Reading the interface of a minibinder for an SseB-like protein

The target, a type III secretion system SseB-like protein from Salana multivorans: MTTEPPTPAESPTPTESESTTPEPTGFPSAETIASIDARAAAWREHLDDVELQAALWREVFALEHWFFVPRGTPEAPQPLMLTLSEGPAILAFTSPDRARAAAQGLGLPAEATDQVISVQLPDAIEWVAGLAQHGVRVAVFDYGVQGYLAQLGNLVPIRDWLAARG

The starting minibinder, 79 residues long: MKFFLKWNGEEIELEETSVEYEDIKKVYETELEKDGKKAHVIVWKFENGTKIYYAEFDDDYAEVIDENGYVFTFVKLKQ

This is the structural model for those sequences.
Amino acid sequence: MTTEPPTPAESPTPTESESTTPEPTGFPSAETIASIDARAAAWREHLDDVELQAALWREVFALEHWFFVPRGTPEAPQPLMLTLSEGPAILAFTSPDRARAAAQGLGLPAEATDQVISVQLPDAIEWVAGLAQHGVRVAVFDYGVQGYLAQLGNLVPIRDWLAARG
Amino acid sequence: MKFFLKWNGEEIELEETSVEYEDIKKVYETELEKDGKKAHVIVWKFENGTKIYYAEFDDDYAEVIDENGYVFTFVKLKQ
């Protein structure tokens, strides 16, 4: 009777045809964020695995923007930072919602939690690396969710290494 | 060269300034008012050339664009 299995119908219907209203900052898709999260989780289990490290940072560096929480005063502005055992850390985020959630979880006032800085890639990589002048040692991504980090001195070398791999 | 602020339908060249503190220098600033809305943007520069920005503004967002076309966008998030 039936001699051939039918092709299963896939119906990923929920993401159809919204009137795409791109956010001014190029907000990433939920699929992109989930992929990065999976890479971060995998790398956390095997920190010495070069291929897992490359997989994570390739996706993070492929984002259109990184997000930061603006802090400070007109005379001393700075993105939100914490002092960790690894040293002074800038908090970077893969989405504006994660930046807001982290600021809220830290108990910051509403004006600090309702605003983000969006910095376009690839420029964000060099910009964060340059914050070493401000005493920053590490960048922590998605604090409060994944919390993976890189030494500031490694960001540009990682970018160059990834570019060489294709 | 020149920095620009895109805000409230305007594209305004930031005014150069030269106020220096230890290892950081205020290099650009503007204060702008239009249609009852205000914006105040300052660009600070470290000795290594890295820039850091202050922005206080009415409206949903403000973009600061540097001489290389790099864009820093301040976005007020929806409630």

The binder's last strand pairs with the target strand running through Val116 and Ser118. Neighbouring strands face the target's proline-rich stretch around Pro74 and its helix bearing Trp127 and His134. All structures and binding effects here are model predictions, and experiments might show otherwise.

Each mutant is built on the template, the best design so far. Mutated residues always belong to the binder, and the residues they touch belong to the target.

1. Problem: Thr50 hydrogen-bonds to the Gly130 backbone, and Tyr54 lies against the target's Thr73, Pro74 and Pro77. Would the Thr50Ile/Tyr54Phe mutant bind less well than the template? Solution: Yes, less well by prediction, with no reliable placement on the target. Both mutations remove a hydroxyl, and losing the bond from Thr50 may contribute.

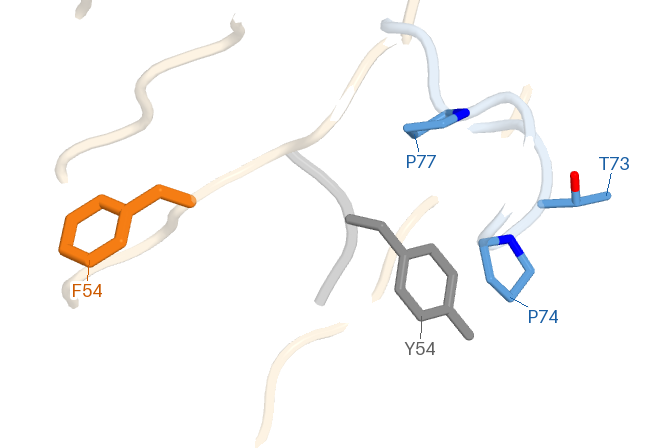
Tyr54Phe overlaid on the template pose near target Thr73, Pro74 and Pro77, with the old side chain gray, the new one orange and target residues blue. Each close-up shows one of several predicted models, with close polar atoms joined by dashes; only those that persist from model to model count as bonds in the text.

2. Problem: Val75 pairs backbones with Val116, while Leu77 pairs with Asp114 and nestles among Pro96, Arg100 and Val116. Would Val75Ile with Leu77Ala count as affinity-maturing? Solution: No, predicted affinity erodes sharply, and the binding geometry is uncertain. Alanine probably leaves the leucine's niche unfilled.

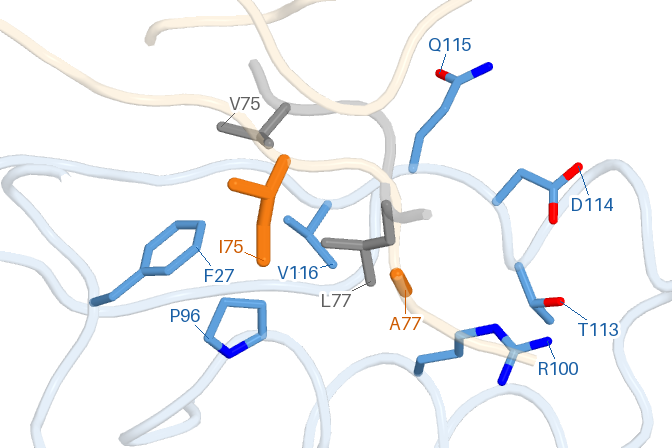
Leu77Ala and Val75Ile near target Pro96, Arg100, Asp114 and Val116.

3. Problem: Phe46 rests on His134, and the binder's Thr73 pairs backbones with Ser118. How do Phe46Ser and Thr73His affect recognition? Solution: Predicted recognition suffers badly, and no dependable complex emerges. Serine cannot offer His134 a ring, and histidine may suit the pairing strand less than branched threonine.

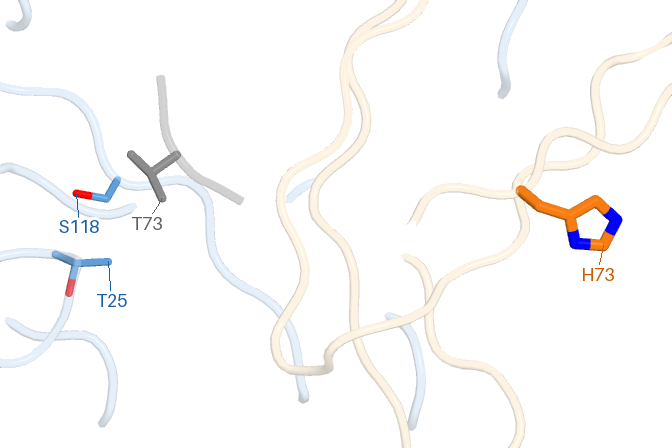
Thr73His overlaid on the template pose near target Thr25 and Ser118.

4. Problem: Asn48 and Thr50 hydrogen-bond to the Gly130 backbone, Ile52 touches Pro77, and the binder's Thr73 pairs with Ser118. Do Asn48Ser, Thr50Asp, Ile52Leu and Thr73Tyr disrupt association? Solution: Yes, severely in the model, leaving the arrangement unclear. Aspartate at 50 cannot normally donate a hydrogen bond as threonine does, but any of the four could be responsible.

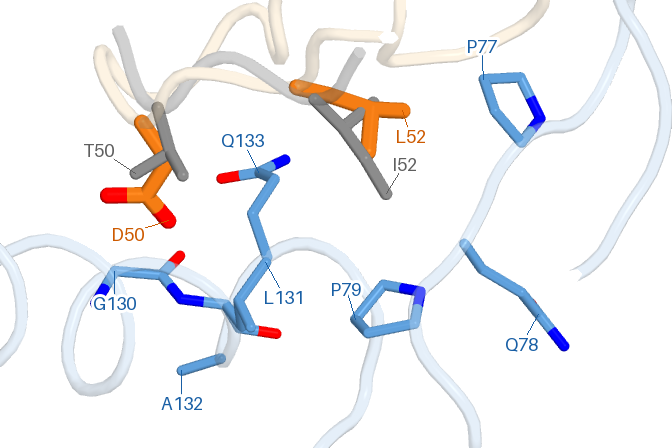
Ile52Leu and Thr50Asp overlaid on the template pose near target Pro77, Pro79 and Gly130.

5. Problem: Asn48 reaches Gly130 and Gln133, and Tyr54 covers the proline-rich stretch. Would the Asn48Ser/Tyr54Trp mutant bind less well? Solution: Yes, it is expected to bind far less well, and its position is unresolved. Serine may be too short to engage the helix, though the two effects cannot be separated.

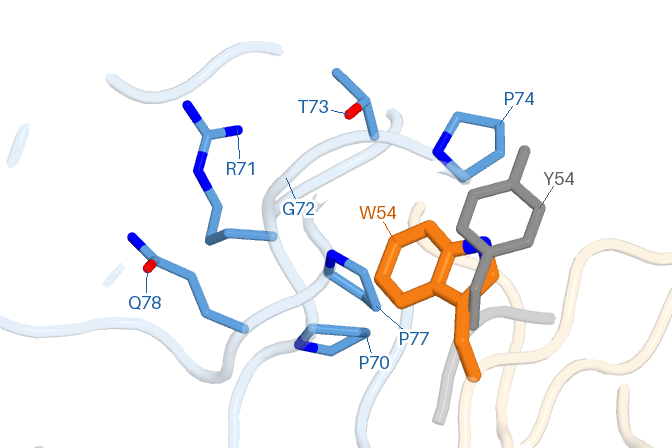
Tyr54Trp overlaid on the template pose near target Thr73, Pro74 and Pro77.

6. Problem: Ile52 and Tyr54 share Pro77, Phe72 meets Val119 and Trp127, and the Lys78 backbone bonds to Arg100. Do Ile52Phe, Tyr54Trp, Phe72Ser and Lys78Asp mature affinity? Solution: No, computed affinity drops steeply, with no trustworthy contacts to read. Two enlarged neighbours may crowd each other, or polar serine may sit poorly on a hydrophobic patch.

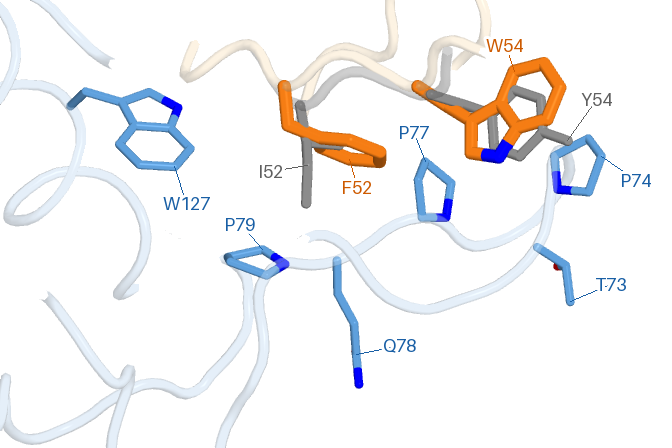
Tyr54Trp and Ile52Phe overlaid on the template pose near target Pro74, Pro77 and Trp127.

7. Problem: Phe74 lies on Pro70 and Ile117, and Gln79 hydrogen-bonds to Asp114. What do Phe74Leu and Gln79Met do to recognition? Solution: Modelled recognition suffers greatly, and the binder finds no convincing position. Leucine lacks a flat ring for the proline, and methionine lacks glutamine's bonding amide; either could matter.

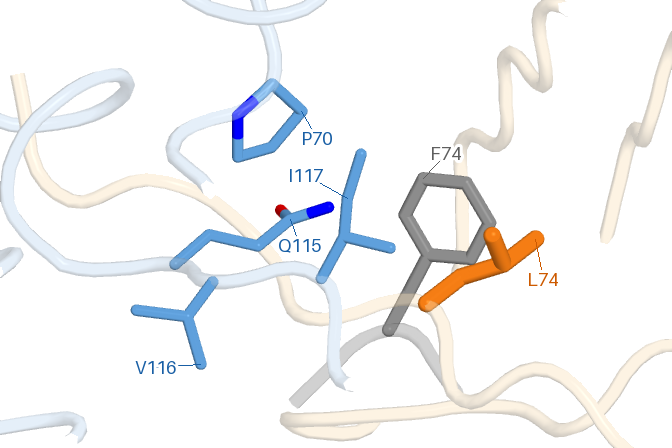
Phe74Leu overlaid on the template pose near target Pro70 and Ile117.

8. Problem: Tyr53 grazes Pro77, Tyr54 covers the proline-rich stretch, and Tyr70 touches Asp123. Do Tyr53Phe, Tyr54Trp and Tyr70Phe disrupt association? Solution: No, predicted association is promoted, and this mutant becomes the template. Phe53 makes no lasting contact and Trp54 rests on Pro74, while Phe70 adds Glu126 and Trp127. Shedding a hydroxyl may let that ring settle against the helix, although no mutation is tested alone.

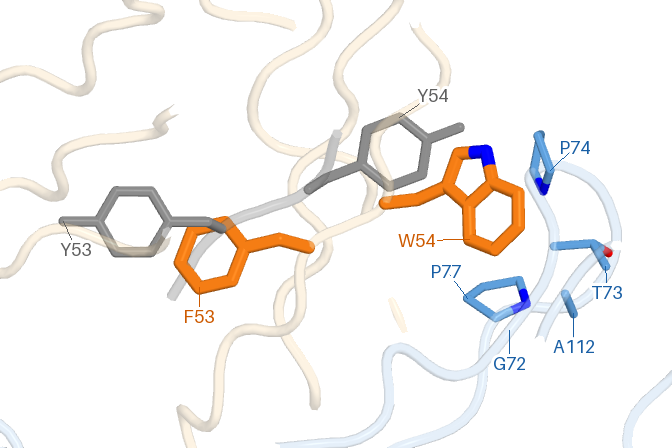
Tyr54Trp and Tyr53Phe near target Thr73, Pro74 and Pro77.

9. Problem: In this template, the backbones of Asn48 and Lys78 hydrogen-bond to His134 and Arg100, respectively. Would the Asn48Asp/Lys78Pro mutant bind less well? Solution: No, it is predicted to bind better, and both mutations carry forward. Asp48 touches Gln133, and both it and the binder's Thr50 hydrogen-bond to His134, while Pro78 keeps the Arg100 bond. Carboxylate is a good partner for histidine, and proline may steady the tail.

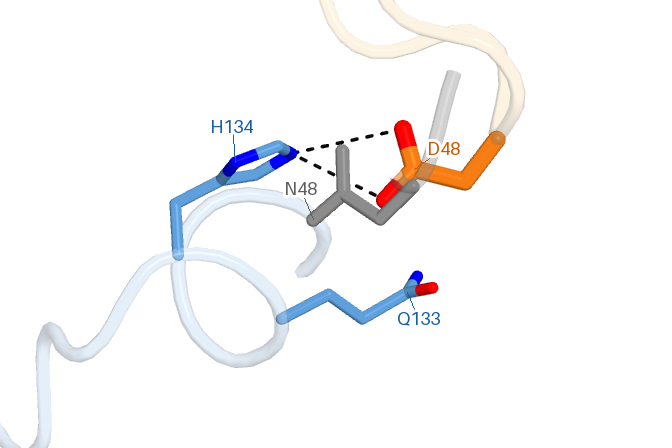
Asn48Asp near target Gln133 and His134, with the old binder overlaid on the new pose.

10. Problem: Trp54 spans the target's Thr73, Pro74 and Pro77, Phe74 meets Pro70 and Ile117, and Gln79 bonds to Asp114. Are Trp54Gln, Phe74Trp and Gln79His affinity-maturing? Solution: No, expected affinity erodes heavily, and the fit is indeterminate. Glutamine gives the prolines no aromatic face, and tryptophan may be oversized at 74.

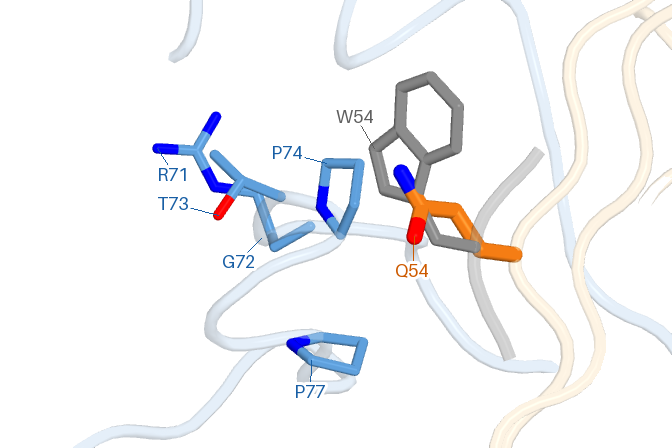
Trp54Gln near target Thr73, Pro74 and Pro77.

11. Problem: Phe53 grazes Pro77, Trp54 covers the prolines, Phe72 meets Ile117, Val119 and Trp127, and Val75 pairs with Val116. How does recognition respond to Phe53Tyr, Trp54Tyr, Phe72Met and Val75Ile? Solution: It suffers badly in the prediction, with no credible placement. Two mutations reverse parts of an earlier gain, which may contribute, but the cause stays open.

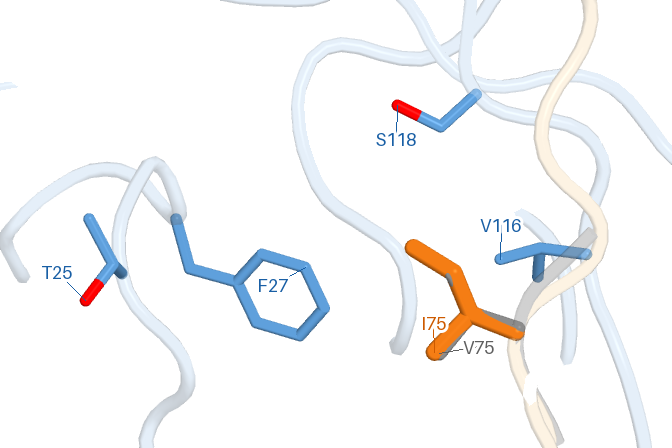
Val75Ile near target Phe27, Val116 and Ser118.

12. Problem: Leu5 and Glu16 make no regular target contact, the Lys51 backbone bonds to Trp127, and Phe72 sits on its hydrophobic patch. Do Leu5Val, Glu16Ile, Lys51Met and Phe72Met disrupt association? Solution: Yes, computed association is strongly disrupted. Both methionines keep the old contacts, so these do not explain the drop. Elsewhere, the binder's Thr50 loses its bond to His134 and its Asp48 leaves Gln133, suggesting a looser hold on the helix.

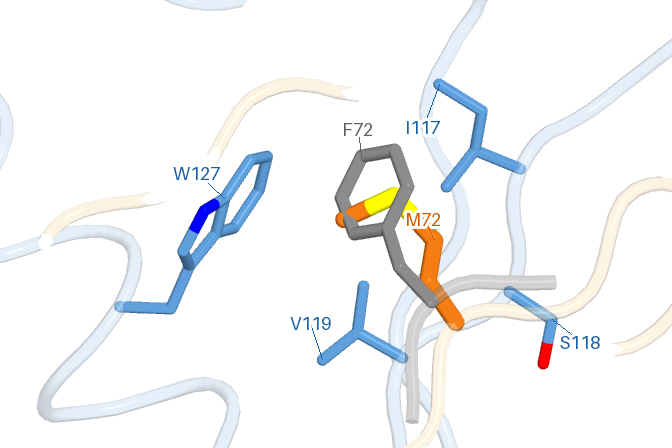
Phe72Met near target Ile117, Val119 and Trp127.

13. Problem: Phe46 touches His134, Lys51 bonds to Trp127, Phe74 meets Pro70 and Ile117, and Gln79 bonds to Asp114. Would a mutant with Phe46Leu, Lys51His, Phe74Tyr and Gln79Arg bind less well? Solution: Yes, far less well by prediction. Leu46 and His51 lose touch with the helix, and Tyr74 keeps only Ile117. A new salt bridge from Arg79 to Asp114 apparently cannot compensate.

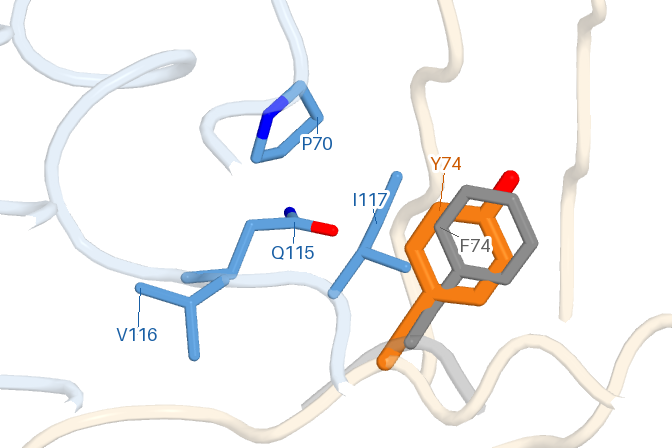
Phe74Tyr near target Pro70 and Ile117.

14. Problem: Val71 only skims Ser118, Val119 and Gln120, while Leu77 fills the niche by Pro96 and Arg100. Do Val71Arg and Leu77Tyr mature affinity? Solution: No, predicted affinity stays about flat, and the template stands. Arg71 remains marginal. Tyr77 reaches Phe27 and keeps its backbone pairing, but the binder's Pro78 loses its Arg100 bond, so gains and losses may cancel.

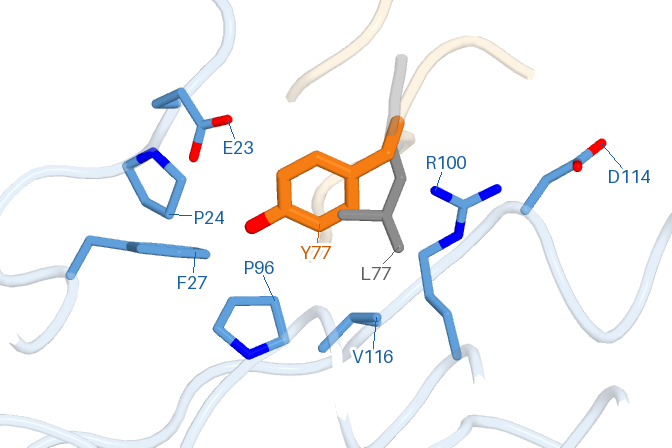
Leu77Tyr near target Phe27, Pro96, Arg100 and Val116, with the old binder overlaid on the new pose.

15. Problem: Trp44 lies along Glu75, Ala76 and Pro77, and Phe72 meets Ile117, Val119 and Trp127. What effect do Trp44His and Phe72Ala have on recognition? Solution: Modelled recognition improves, giving a new template. His44 hydrogen-bonds to the Pro74 backbone. Ala72 touches only Ile117, but the binder's Val71 now pairs backbones with Gln120. Removing bulk may let the two strands close further.

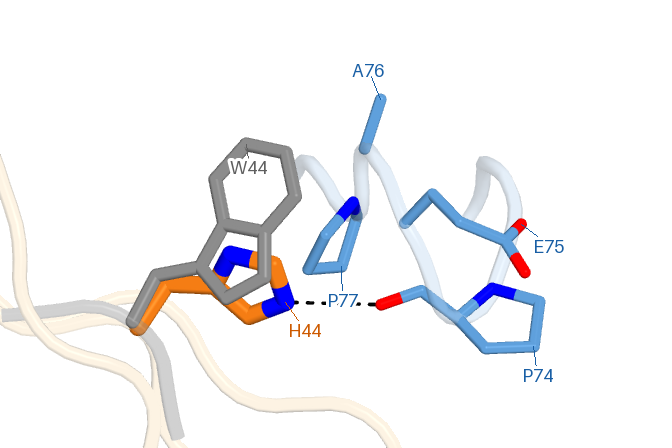
Trp44His near target Pro74, Glu75 and Pro77, with the old binder overlaid on the new pose.

16. Problem: Phe53 now touches Ile117, and the binder's Thr73 meets Pro24 while pairing with Ser118. Do Phe53Ala and Thr73Ser disrupt association? Solution: Yes, predicted association is badly disrupted. Ala53 loses Ile117, and Ser73 keeps its pairing but loses Pro24. The binder's Val71 also parts from Gln120, and its Phe70 from Trp127. Perhaps the ring and threonine's branch help hold the strands together.

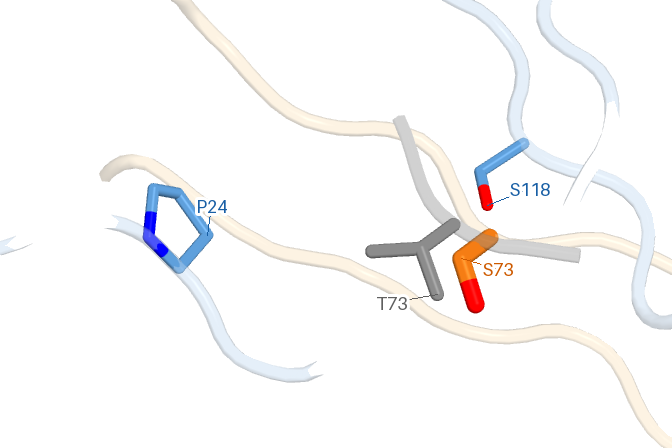
Thr73Ser near target Pro24 and Ser118.

17. Problem: Glu11 has no regular target contact, Lys51 bonds to Trp127, Ala55 brushes Gln115, and Phe70 meets Val119, Asp123 and Trp127. Would a mutant with Glu11Ala, Lys51Tyr, Ala55Arg and Phe70Met bind less well? Solution: Yes, it is computed to bind far less well, and its orientation is uncertain. Arginine may not fit at 55, or methionine may replace the ring at 70 poorly.

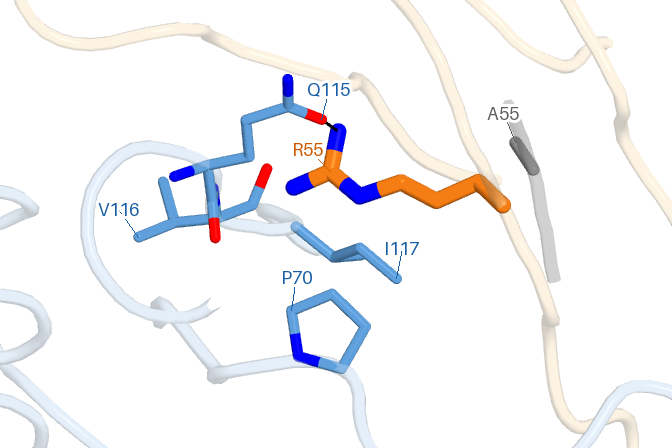
Ala55Arg near target Pro70, Gln115 and Ile117.

18. Problem: Tyr21 has no regular target contact, Ile42 touches Pro74, Phe46 touches His134, and Val75 pairs with Val116. Are Tyr21Glu, Ile42Val, Phe46Tyr and Val75Ile affinity-maturing? Solution: Yes, predicted affinity matures, and all four are kept. Val42 and Tyr46 retain their partners, while Ile75 adds packing against Pro24, Phe27 and Val116. The binder's Trp54 also bonds to the Gly72 backbone, and its Asn8 and Tyr61 reach Thr21. Isoleucine's extra carbon plausibly helps, though Val75Ile also appears in two weaker mutants.

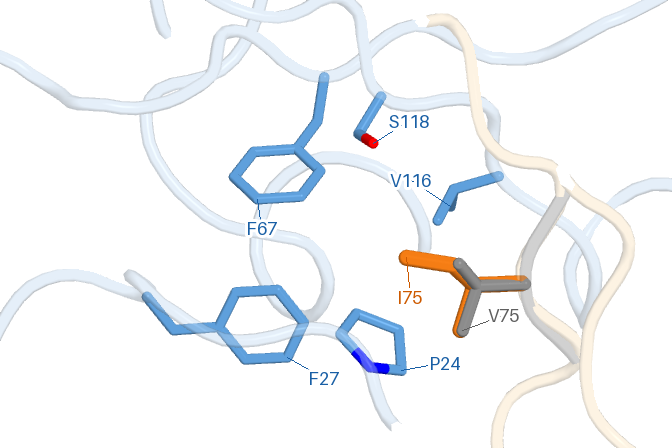
Val75Ile near target Pro24, Phe27 and Val116.

This last mutant is the best overall, with a confidently modelled interface and far better predicted binding than the start: MKFFLKWNGEEIELEETSVEEEDIKKVYETELEKDGKKAHVVVHKYEDGTKIFWAEFDDDYAEVIDENGFVATFIKLPQ

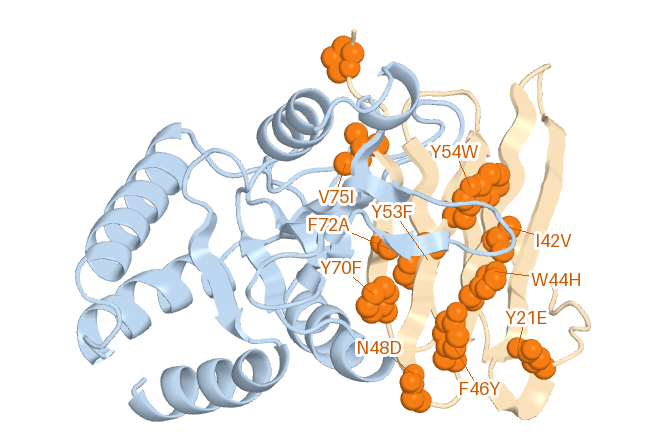
The final complex, with the target pale blue, the binder pale orange and side chains that differ from the start as orange spheres.

What does this target want? The predictions favor a binder strand that pairs with target Asp114, Val116, Ser118 and Gln120 through positions 77, 75, 73 and 71. Along it they favor phenylalanine at 70 and 74, small alanine at 72, branched threonine at 73, isoleucine at 75 and a large hydrophobic residue at 77. Phenylalanine at 53 adds cover for target Ile117.

Against the target's proline-rich stretch, they favor a broad ring at 54 and a hydrogen-bonding ring at 44. Against its His134, they favor an aromatic residue at 46 and polar partners at 48 and 50.

They disfavor mutants that strip the rings from 46, 53, 54, 70 or 74, shrink 77, or replace threonine at 50 or 73. Because every mutant combines several mutations, each preference remains an inference.